Q: Which surface of the target, a bacterial YdhG-like domain-containing protein, does this nanobody cover?

Target: MTGTKTRSPPAAARARAGTTAAREAPKKAARPVTARAGSEDAAVRIDRLIAGLADWRGATLAGIRRVIREVEPGVIEEWKWMGTPVWSHGGMVALANAHKDKVKLTFFHGARLRDPHGLFNAGLGGNRWRAIDFRQGDAVDTQALRALLREAIDYNATHAVPGSRGSRR

Starting nanobody: QVQLQESGGGLVQAGGSLRLSCAASGSTDRIYIMGWYRQAPGKQREFVAISFDESTKYAGSVKGRFTISRDNAKNTVYLQMNSLEPEDTAVYYCNVLENVNEYWGQGTQVTVSA

Predicted complex (target, then binder):
């Protein structure tokens, strides 16, 4: 039995893996806290989610993740709401869900973005969130997606409230 | 700010059912995610169920027995809990995400006796 001990459900993965790096309890030490302090396990869980999708949705989600990380190498990966990858930089940028017939990439501030290539095709009636539904056979327009992600990250940079840690509780 | 009021908890015999409700008030933006967590005595808080967009997710231990639903007109989320077991005894907390802000209820006690 080796290395495929599936960890369902990870008992410790909770709201604690939230948005704020471990600035509250620098228990051990003065060594630098990496940008991933609150998200250390998130990347592994996202890897496993993608690997567990043994069809077109896995490839699509992997491609989306790759584009996000290329646009902003400092992006923080989070694992929220019991199985939802979230990407943050100066605040939450996007989340993704693999549904039975689509992969949905949701932008938390999508309604505030220009979306010059018209990528948003879901959530269009909402006040803030917008989404891109990718279905089987859809090409991921990587250049357009990079532009939209840059807009979203830039939006957070000019509208972010630093340390929204208080909202956590 | 968003205020959450849970209700519907109580004492029930094993095999019974309860329906929890959580009404959100004071919202100035759309509430995109609503869900339920629980905390048993001496245990860490754990995920139970979540509803967002077109999707629901459940903890493995409750799948098939619990059903989450929501009424967006009332900003209210429900948890129908059937076939309750003593291991379901916990304080159940409502959790919502309004845009990027997360809110928690004060909790409602569910006690399942053998």
């Amino acid at each position: 039995m080796t290395g495929t001990k599936t960890r369902s459900p990870p008992a410790a993965a909770r709201a604690r893996a939230g948005t704020t790096a471990a600035r509250e309890a620098p228990k051990k030490a003065a060594r630098p806290v990496t940008a991933r302090a609150g998200s250390e396990d998130a990347a592994v869980r996202i890897d496993r989610l993608i690997a567990g999708l043994a069809d077109w949705r896995g490839a699509t989600l992997a491609g989306i993740r790759r584009v996000i990380r290329e646009v902003e190498p400092g992006v923080i990966e989070e694992w929220k709401w019991m199985g939802t990858p979230v990407w943050s930089h100066g605040g939450m940028v996007a989340l993704a869900n693999a549904h039975k017939d689509k992969v949905k990439l949701t932008f938390f501030h999508g309604a505030r973005l220009r979306d010059p290539h018209g990528l948003f095709n879901a959530g269009l009636g909402g006040n803030r969130w917008r989404a891109i539904d990718f279905r089987q056979g859809d090409a991921v327009d990587t250049q357009a997606l990079r532009a939209l992600l840059r807009e979203a990250i830039d939006y957070n940079a000019t509208h972010a409230v630093p340390g929204s840690r208080g909202s956590r509780r | 700010q968003v205020q959450l009021q849970e209700s519907g908890g109580g004492l029930v015999q094993a095999g019974g059912s309860l329906r929890l409700s959580c009404a959100a008030s004071g919202s100035t933006d759309r509430i995109y995610i609503m869900g339920w967590y629980r905390q048993a005595p001496g245990k860490q808080r754990e995920f139970v169920a979540i509803s967002f967009d077109e999707s629901t997710k459940y903890a493995g231990s409750v799948k098939g027995r619990f059903t989450i639903s929501r009424d967006n007109a009332k900003n209210t989320v429900y948890l129908q809990m059937n076939s309750l077991e003593p291991e379901d005894t916990a304080v159940y907390y409502c959790n919502v995400l309004e845009n990027v802000n997360e809110y928690w209820g004060q909790g409602t006690q569910v006690t399942v006796s053998a």

A: A patch of strands and loops, where the target's W81, M82, M92, F108 and W129 offer nonpolar surface and its K102, K104 and R128 carry positive charge. The structures, and every judgment that binding rises, falls or holds, are computed rather than measured. Numbering is sequential along each chain, not by an antibody scheme. Each round modifies the template, the best design so far.

Q: How does K57Y, in CDR2, change affinity?

A: It probably lowers it greatly. The binder's K57 hydrogen-bonds to target T84, and with tyrosine no reliable pose emerges. A rigid ring may fit poorly where a flexible, positive side chain reaches.

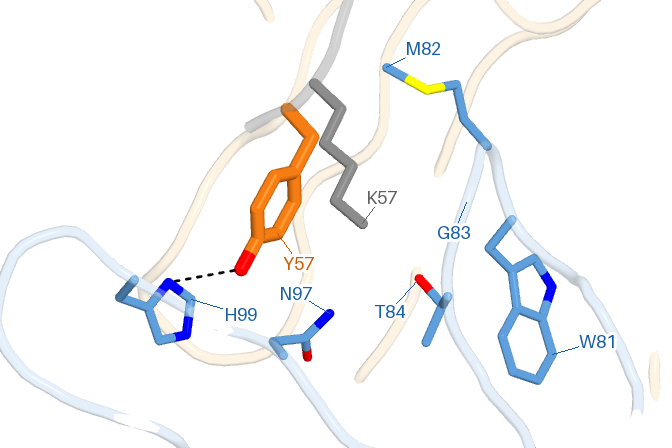
K57Y beside target W81, T84 and N97, with the old side chain gray, the new one orange and target residues blue. Here and below, any dashes link polar atoms that lie close in one sampled model; only those that persist from model to model count as bonds in the text.

Q: Would I33F, in CDR1, tighten or loosen the grip?

A: Loosen it sharply, the prediction says. The binder's I33 lies against target W81 and W129, whereas the variant cannot be placed with confidence. Phenylalanine is also hydrophobic, but perhaps too bulky here.

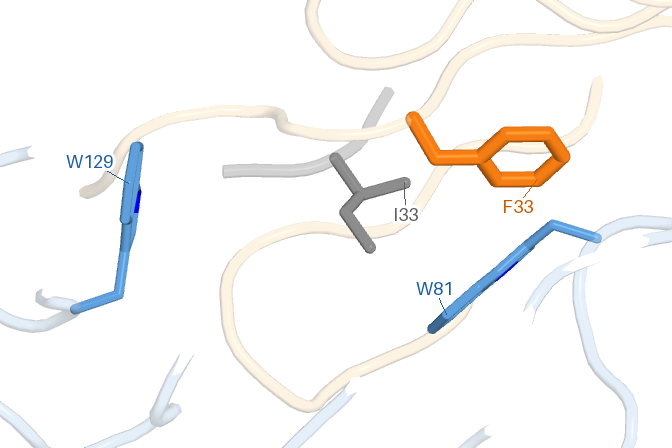
I33F with target W81 and W129.

Q: Does L97F, in CDR3, tend to improve or spoil binding?

A: It is predicted to do neither, so leucine stays. Phenylalanine keeps leucine's contact with target W81 but loses W129, while the binder shifts and its F52 reaches W81. The loss and gain may cancel.

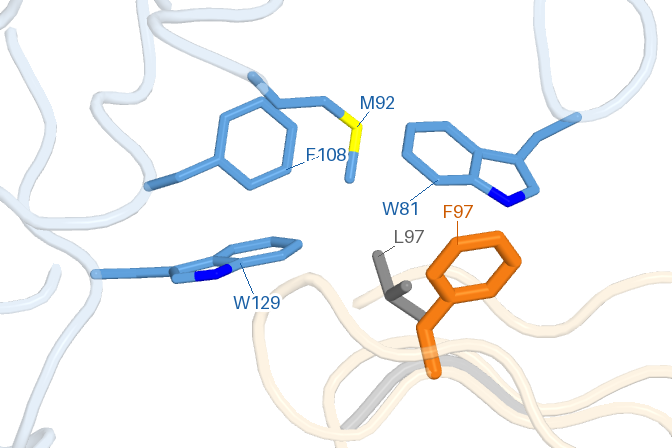
L97F among target W81, M92, F108 and W129.

Q: What does I33T do to affinity?

A: A large drop is predicted, with no dependable pose. Threonine is branched like isoleucine but smaller and polar, so it presumably covers the target's W81 and W129 poorly.

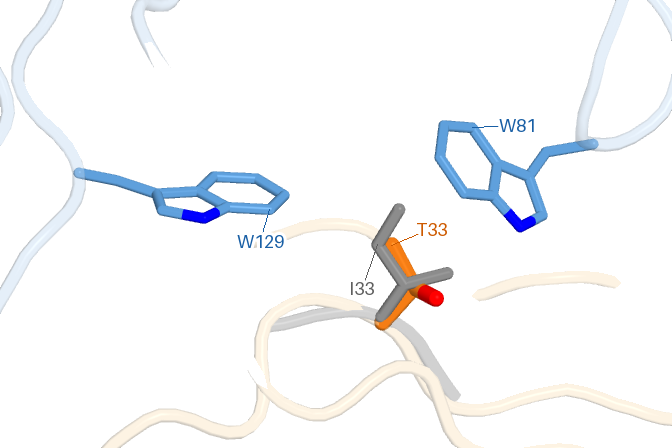
I33T, laid onto the earlier pose, near target W81 and W129.

Q: Would K57R, N95Y, N99G and V100T together tighten or loosen the grip?

A: Tighten it, in the model, and this becomes the template. The binder's R57 keeps the bond to target T84, adds bonds to N97 and the W81 backbone, and rests on G83. In CDR3, Y95 stacks against and hydrogen-bonds to target W81, which asparagine only grazed. G99 gives up packing on target R128, and T100 keeps valine's contacts with M92 and F108. The added bonds may explain the gain, but no substitution is isolated.

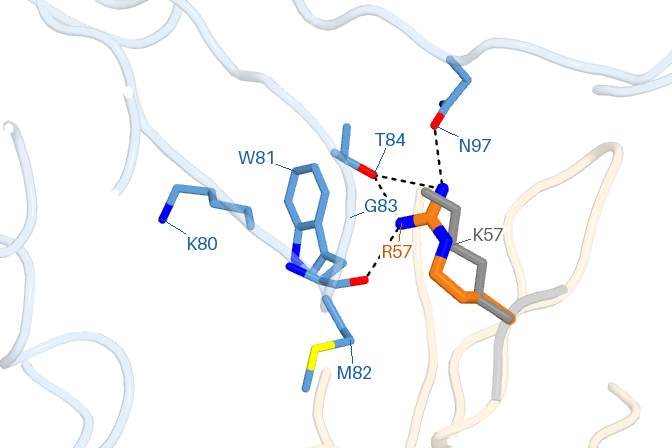
K57R near target W81, G83, T84 and N97, with the old binder laid onto the new pose.

Q: Do R30E, E54Q and E102W tend to improve or spoil binding?

A: They are predicted to spoil it badly, leaving no trustworthy pose. In the template, R30 leans on target R128, E54 forms salt bridges with target K102 and K104, and E102 hardly reaches the target. Neutralizing E54 could be costly, though the blame cannot be divided.

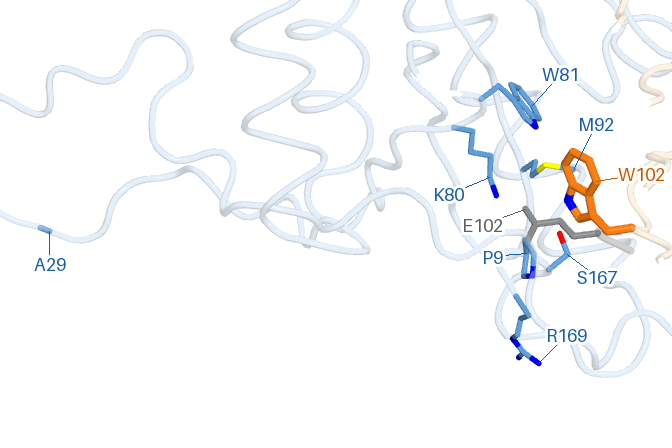
E102W near target K80, W81 and M92.

Q: How does R30S, in CDR1, change affinity?

A: It probably raises it, and the template takes it on. Arginine puts a positive charge close to target R128. Serine still touches R128 and adds a hydrogen bond to target N127, so less repulsion and the new bond may both help.

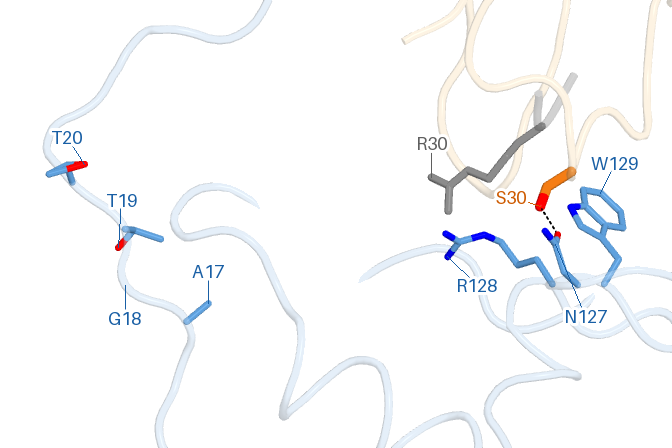
R30S beside target N127, R128 and W129.

Q: Would D29E, Y32R, I33V and D53N tighten or loosen the grip?

A: Loosen it, as modelled. E29 lacks aspartate's hydrogen bond to target N127, R32 keeps target W129 but loses T106, and N53 forfeits the salt bridge to target K104. V33 still meets target W81. The binder's F52 gains nonpolar contacts, apparently too little compensation.

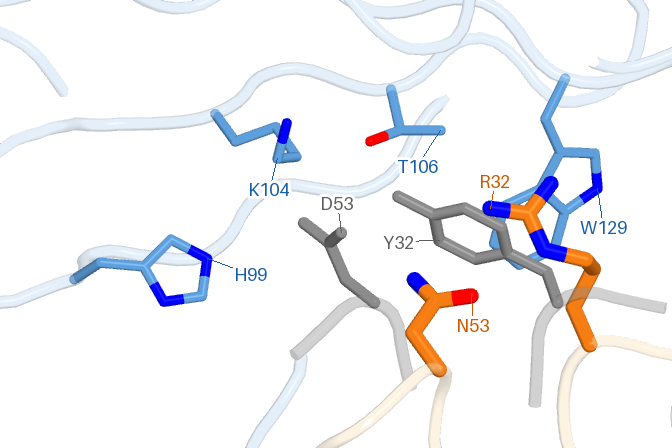
Y32R and D53N with target H99, K104, T106 and W129.

Q: Does F52V, in CDR2, tend to improve or spoil binding?

A: It is expected to spoil it. Phenylalanine presses on target N97, which valine scarcely reaches. As the binder shifts, its Y32 leaves target T106 and its D53 loses the bridge to K104, suggesting that the ring steadies its neighbors.

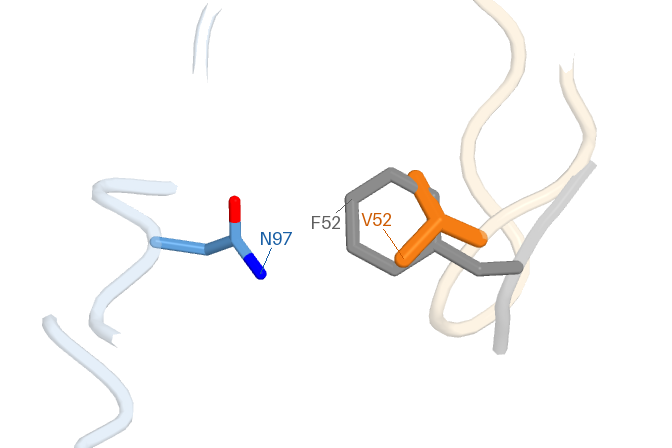
F52V beside target N97, with the old binder laid onto the new pose.

Q: How do Y32R, I50F and Y95V change affinity?

A: They probably lower it. V95 loses tyrosine's packing and hydrogen bond with target W81, while F50 keeps isoleucine's contact there. R32 again loses target T106, and the binder's D53 parts from K104. New contacts, including binder E98 with target R128, seem not to cover these losses.

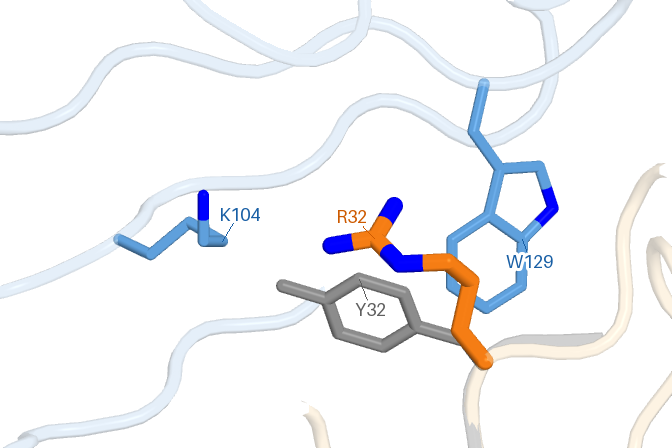
Y32R near target K104 and W129, with the old binder laid onto the new pose.

Q: Would S55T, in CDR2, tighten or loosen the grip?

A: Tighten it greatly, by prediction, making this the template. Threonine loses serine's hydrogen bond to target H99 and only brushes H99 and N97, so its own contacts don't explain the result. The benefit may lie in the shifted pose: binder F52 moves from target N97 to W81, R57 bonds to the target's G83 backbone, and L97 reaches target M92.

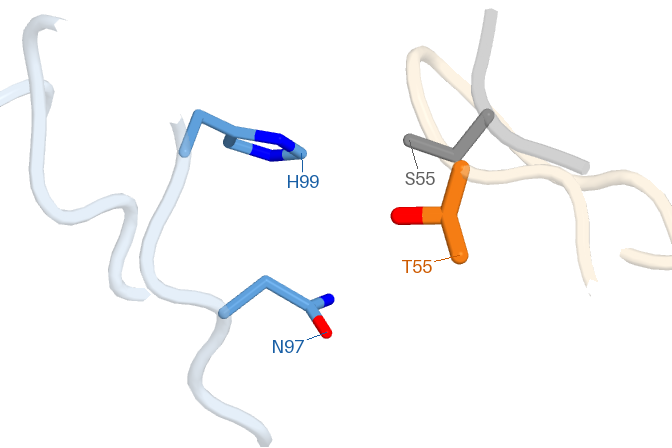
S55T near target N97 and H99, with the old binder laid onto the new pose.

Q: Do Y32N, E98D and N101V tend to improve or spoil binding?

A: They are predicted to improve it, and all join the template. D98 forms a salt bridge with target R128, where glutamate had no lasting contact. N32 keeps target W129 but gives up L95, and the binder's I33 and F52 also settle against W129, although its S30 lets go of N127 and R128. Position 101 stays uninvolved. The bridge and fuller cover of W129 are plausible causes, neither tested alone.

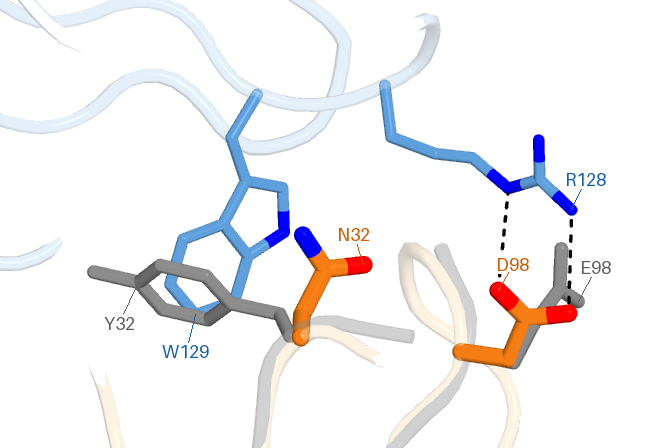
Y32N and E98D with target R128 and W129, with the old binder laid onto the new pose.

Q: What do I50Y, F52L and E102Q do to affinity?

A: They probably lower it steeply, so the template stands. L52 keeps target W81 but loses phenylalanine's contact with W129. Y50 meets W81 as isoleucine does, and position 102 holds nothing before or after. Losing the ring at 52 may matter, but the contacts hardly explain so large a fall.

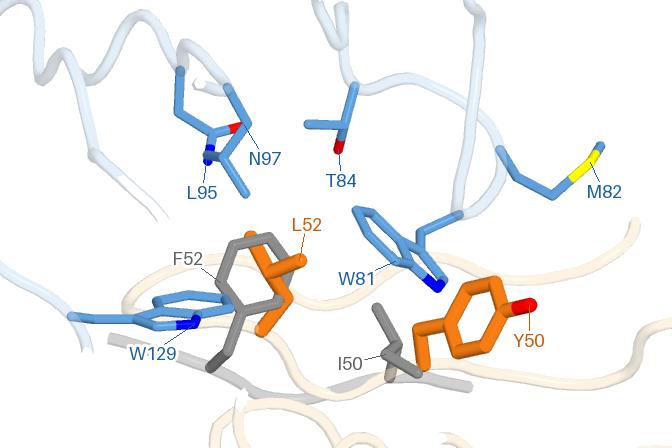
F52L and I50Y among target W81, M82, L95 and W129.

Q: Would T100I, in CDR3, tighten or loosen the grip?

A: Neither, likely, and threonine stays. Both residues touch target M92, F108 and H109. Isoleucine adds target V161, but binder L97 loses M92 and binder E54 nears the like charge of target D101, perhaps offsetting that gain.

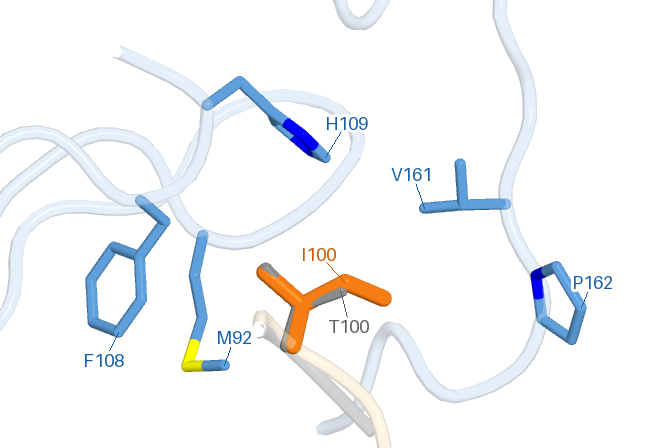
T100I against target M92, F108, H109 and V161.

Q: Does N32I tend to improve or spoil binding?

A: It is predicted to spoil it severely. Isoleucine keeps asparagine's contact with target W129 and adds F108. However, binder D29 loses its packing on target N127, I33 leaves W129 and F52 leaves W81. The new contact seems to come at the cost of the surrounding fit.

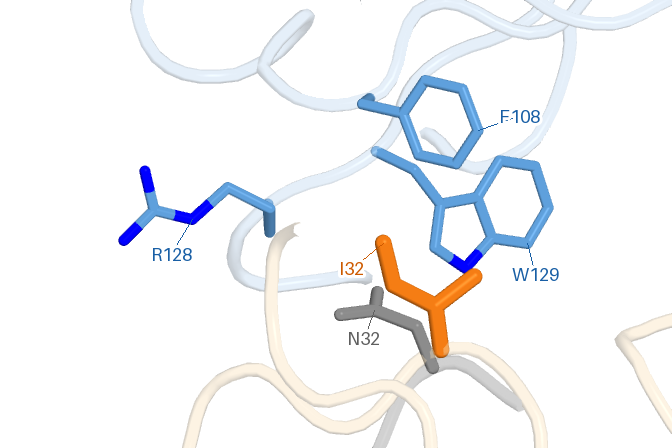
N32I near target F108, R128 and W129, with the old binder laid onto the new pose.

Q: How do D29H, L97I and E102D change affinity?

A: They probably lower it. The binder's D29 nestles against target G126 and N127 and bonds to the N127 backbone, all of which histidine loses. I97 keeps target W81 but drops M92, and position 102 remains out of contact. Either loss could contribute.

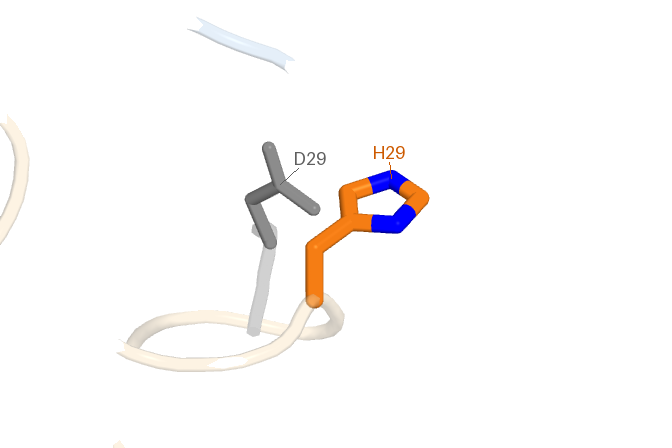
D29H, with the old binder laid onto the new pose and no target residue close enough to draw.

Q: Would T55S, G99N and V101R tighten or loosen the grip?

A: Loosen it, the model suggests. N99 keeps glycine's backbone bond to target W129 and adds contacts with W129 and R128, while S55 only skims target H99 and R101 holds nothing. Yet binder R57 loses its bond to target G83, L97 loses M92 and D29 loses packing on N127. The first two contacts arrived with S55T, so reversing it may be partly responsible.

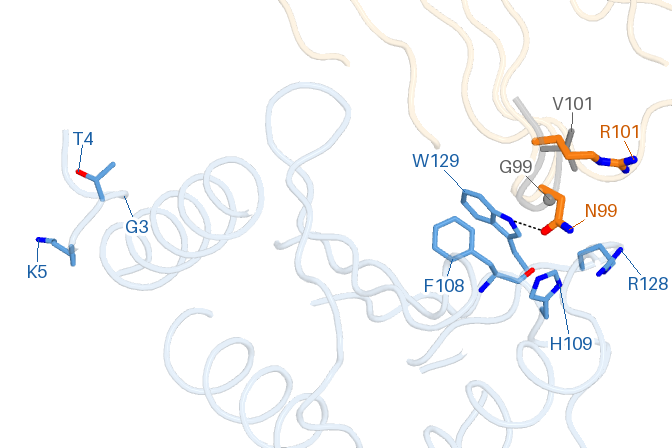
G99N and V101R with target F108, H109, R128 and W129.

Q: Which design comes out best overall?

A: The template carrying R30S, Y32N, S55T, K57R, N95Y, E98D, N99G, V100T and N101V. It has a confidently modelled interface and is predicted to bind far better than the start.

Final nanobody: QVQLQESGGGLVQAGGSLRLSCAASGSTDSINIMGWYRQAPGKQREFVAISFDETTRYAGSVKGRFTISRDNAKNTVYLQMNSLEPEDTAVYYCYVLDGTVEYWGQGTQVTVSA

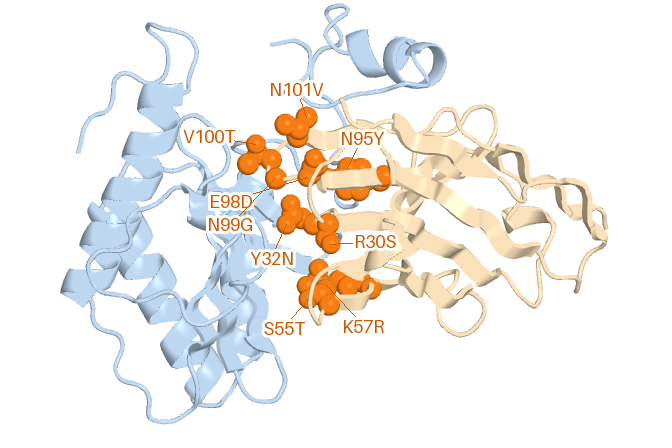
The final complex, with the target pale blue, the binder pale orange and side chains that differ from the start as orange spheres.

Q: What does this target want from a binder?

A: The predictions favor closely fitted cover for its W81 and W129, from binder I33, I50, L97 and aromatic F52 and Y95. Binder F47 covers target M82, and either threonine or isoleucine at 100 suits target M92 and F108.

Around that core, they favor binder R57 bonding along target W81 to T84, acidic E54 and D98 facing target K102 and R128, and D29 at target N127. Threonine at binder 55 seems to help indirectly, and the best design keeps N32 and G99 beside target W129.

They disfavor arginine at binder 30, tyrosine at 57, phenylalanine or threonine at 33, valine at 52 and isoleucine at 32. An added contact is a poor bargain when the neighbors lose theirs.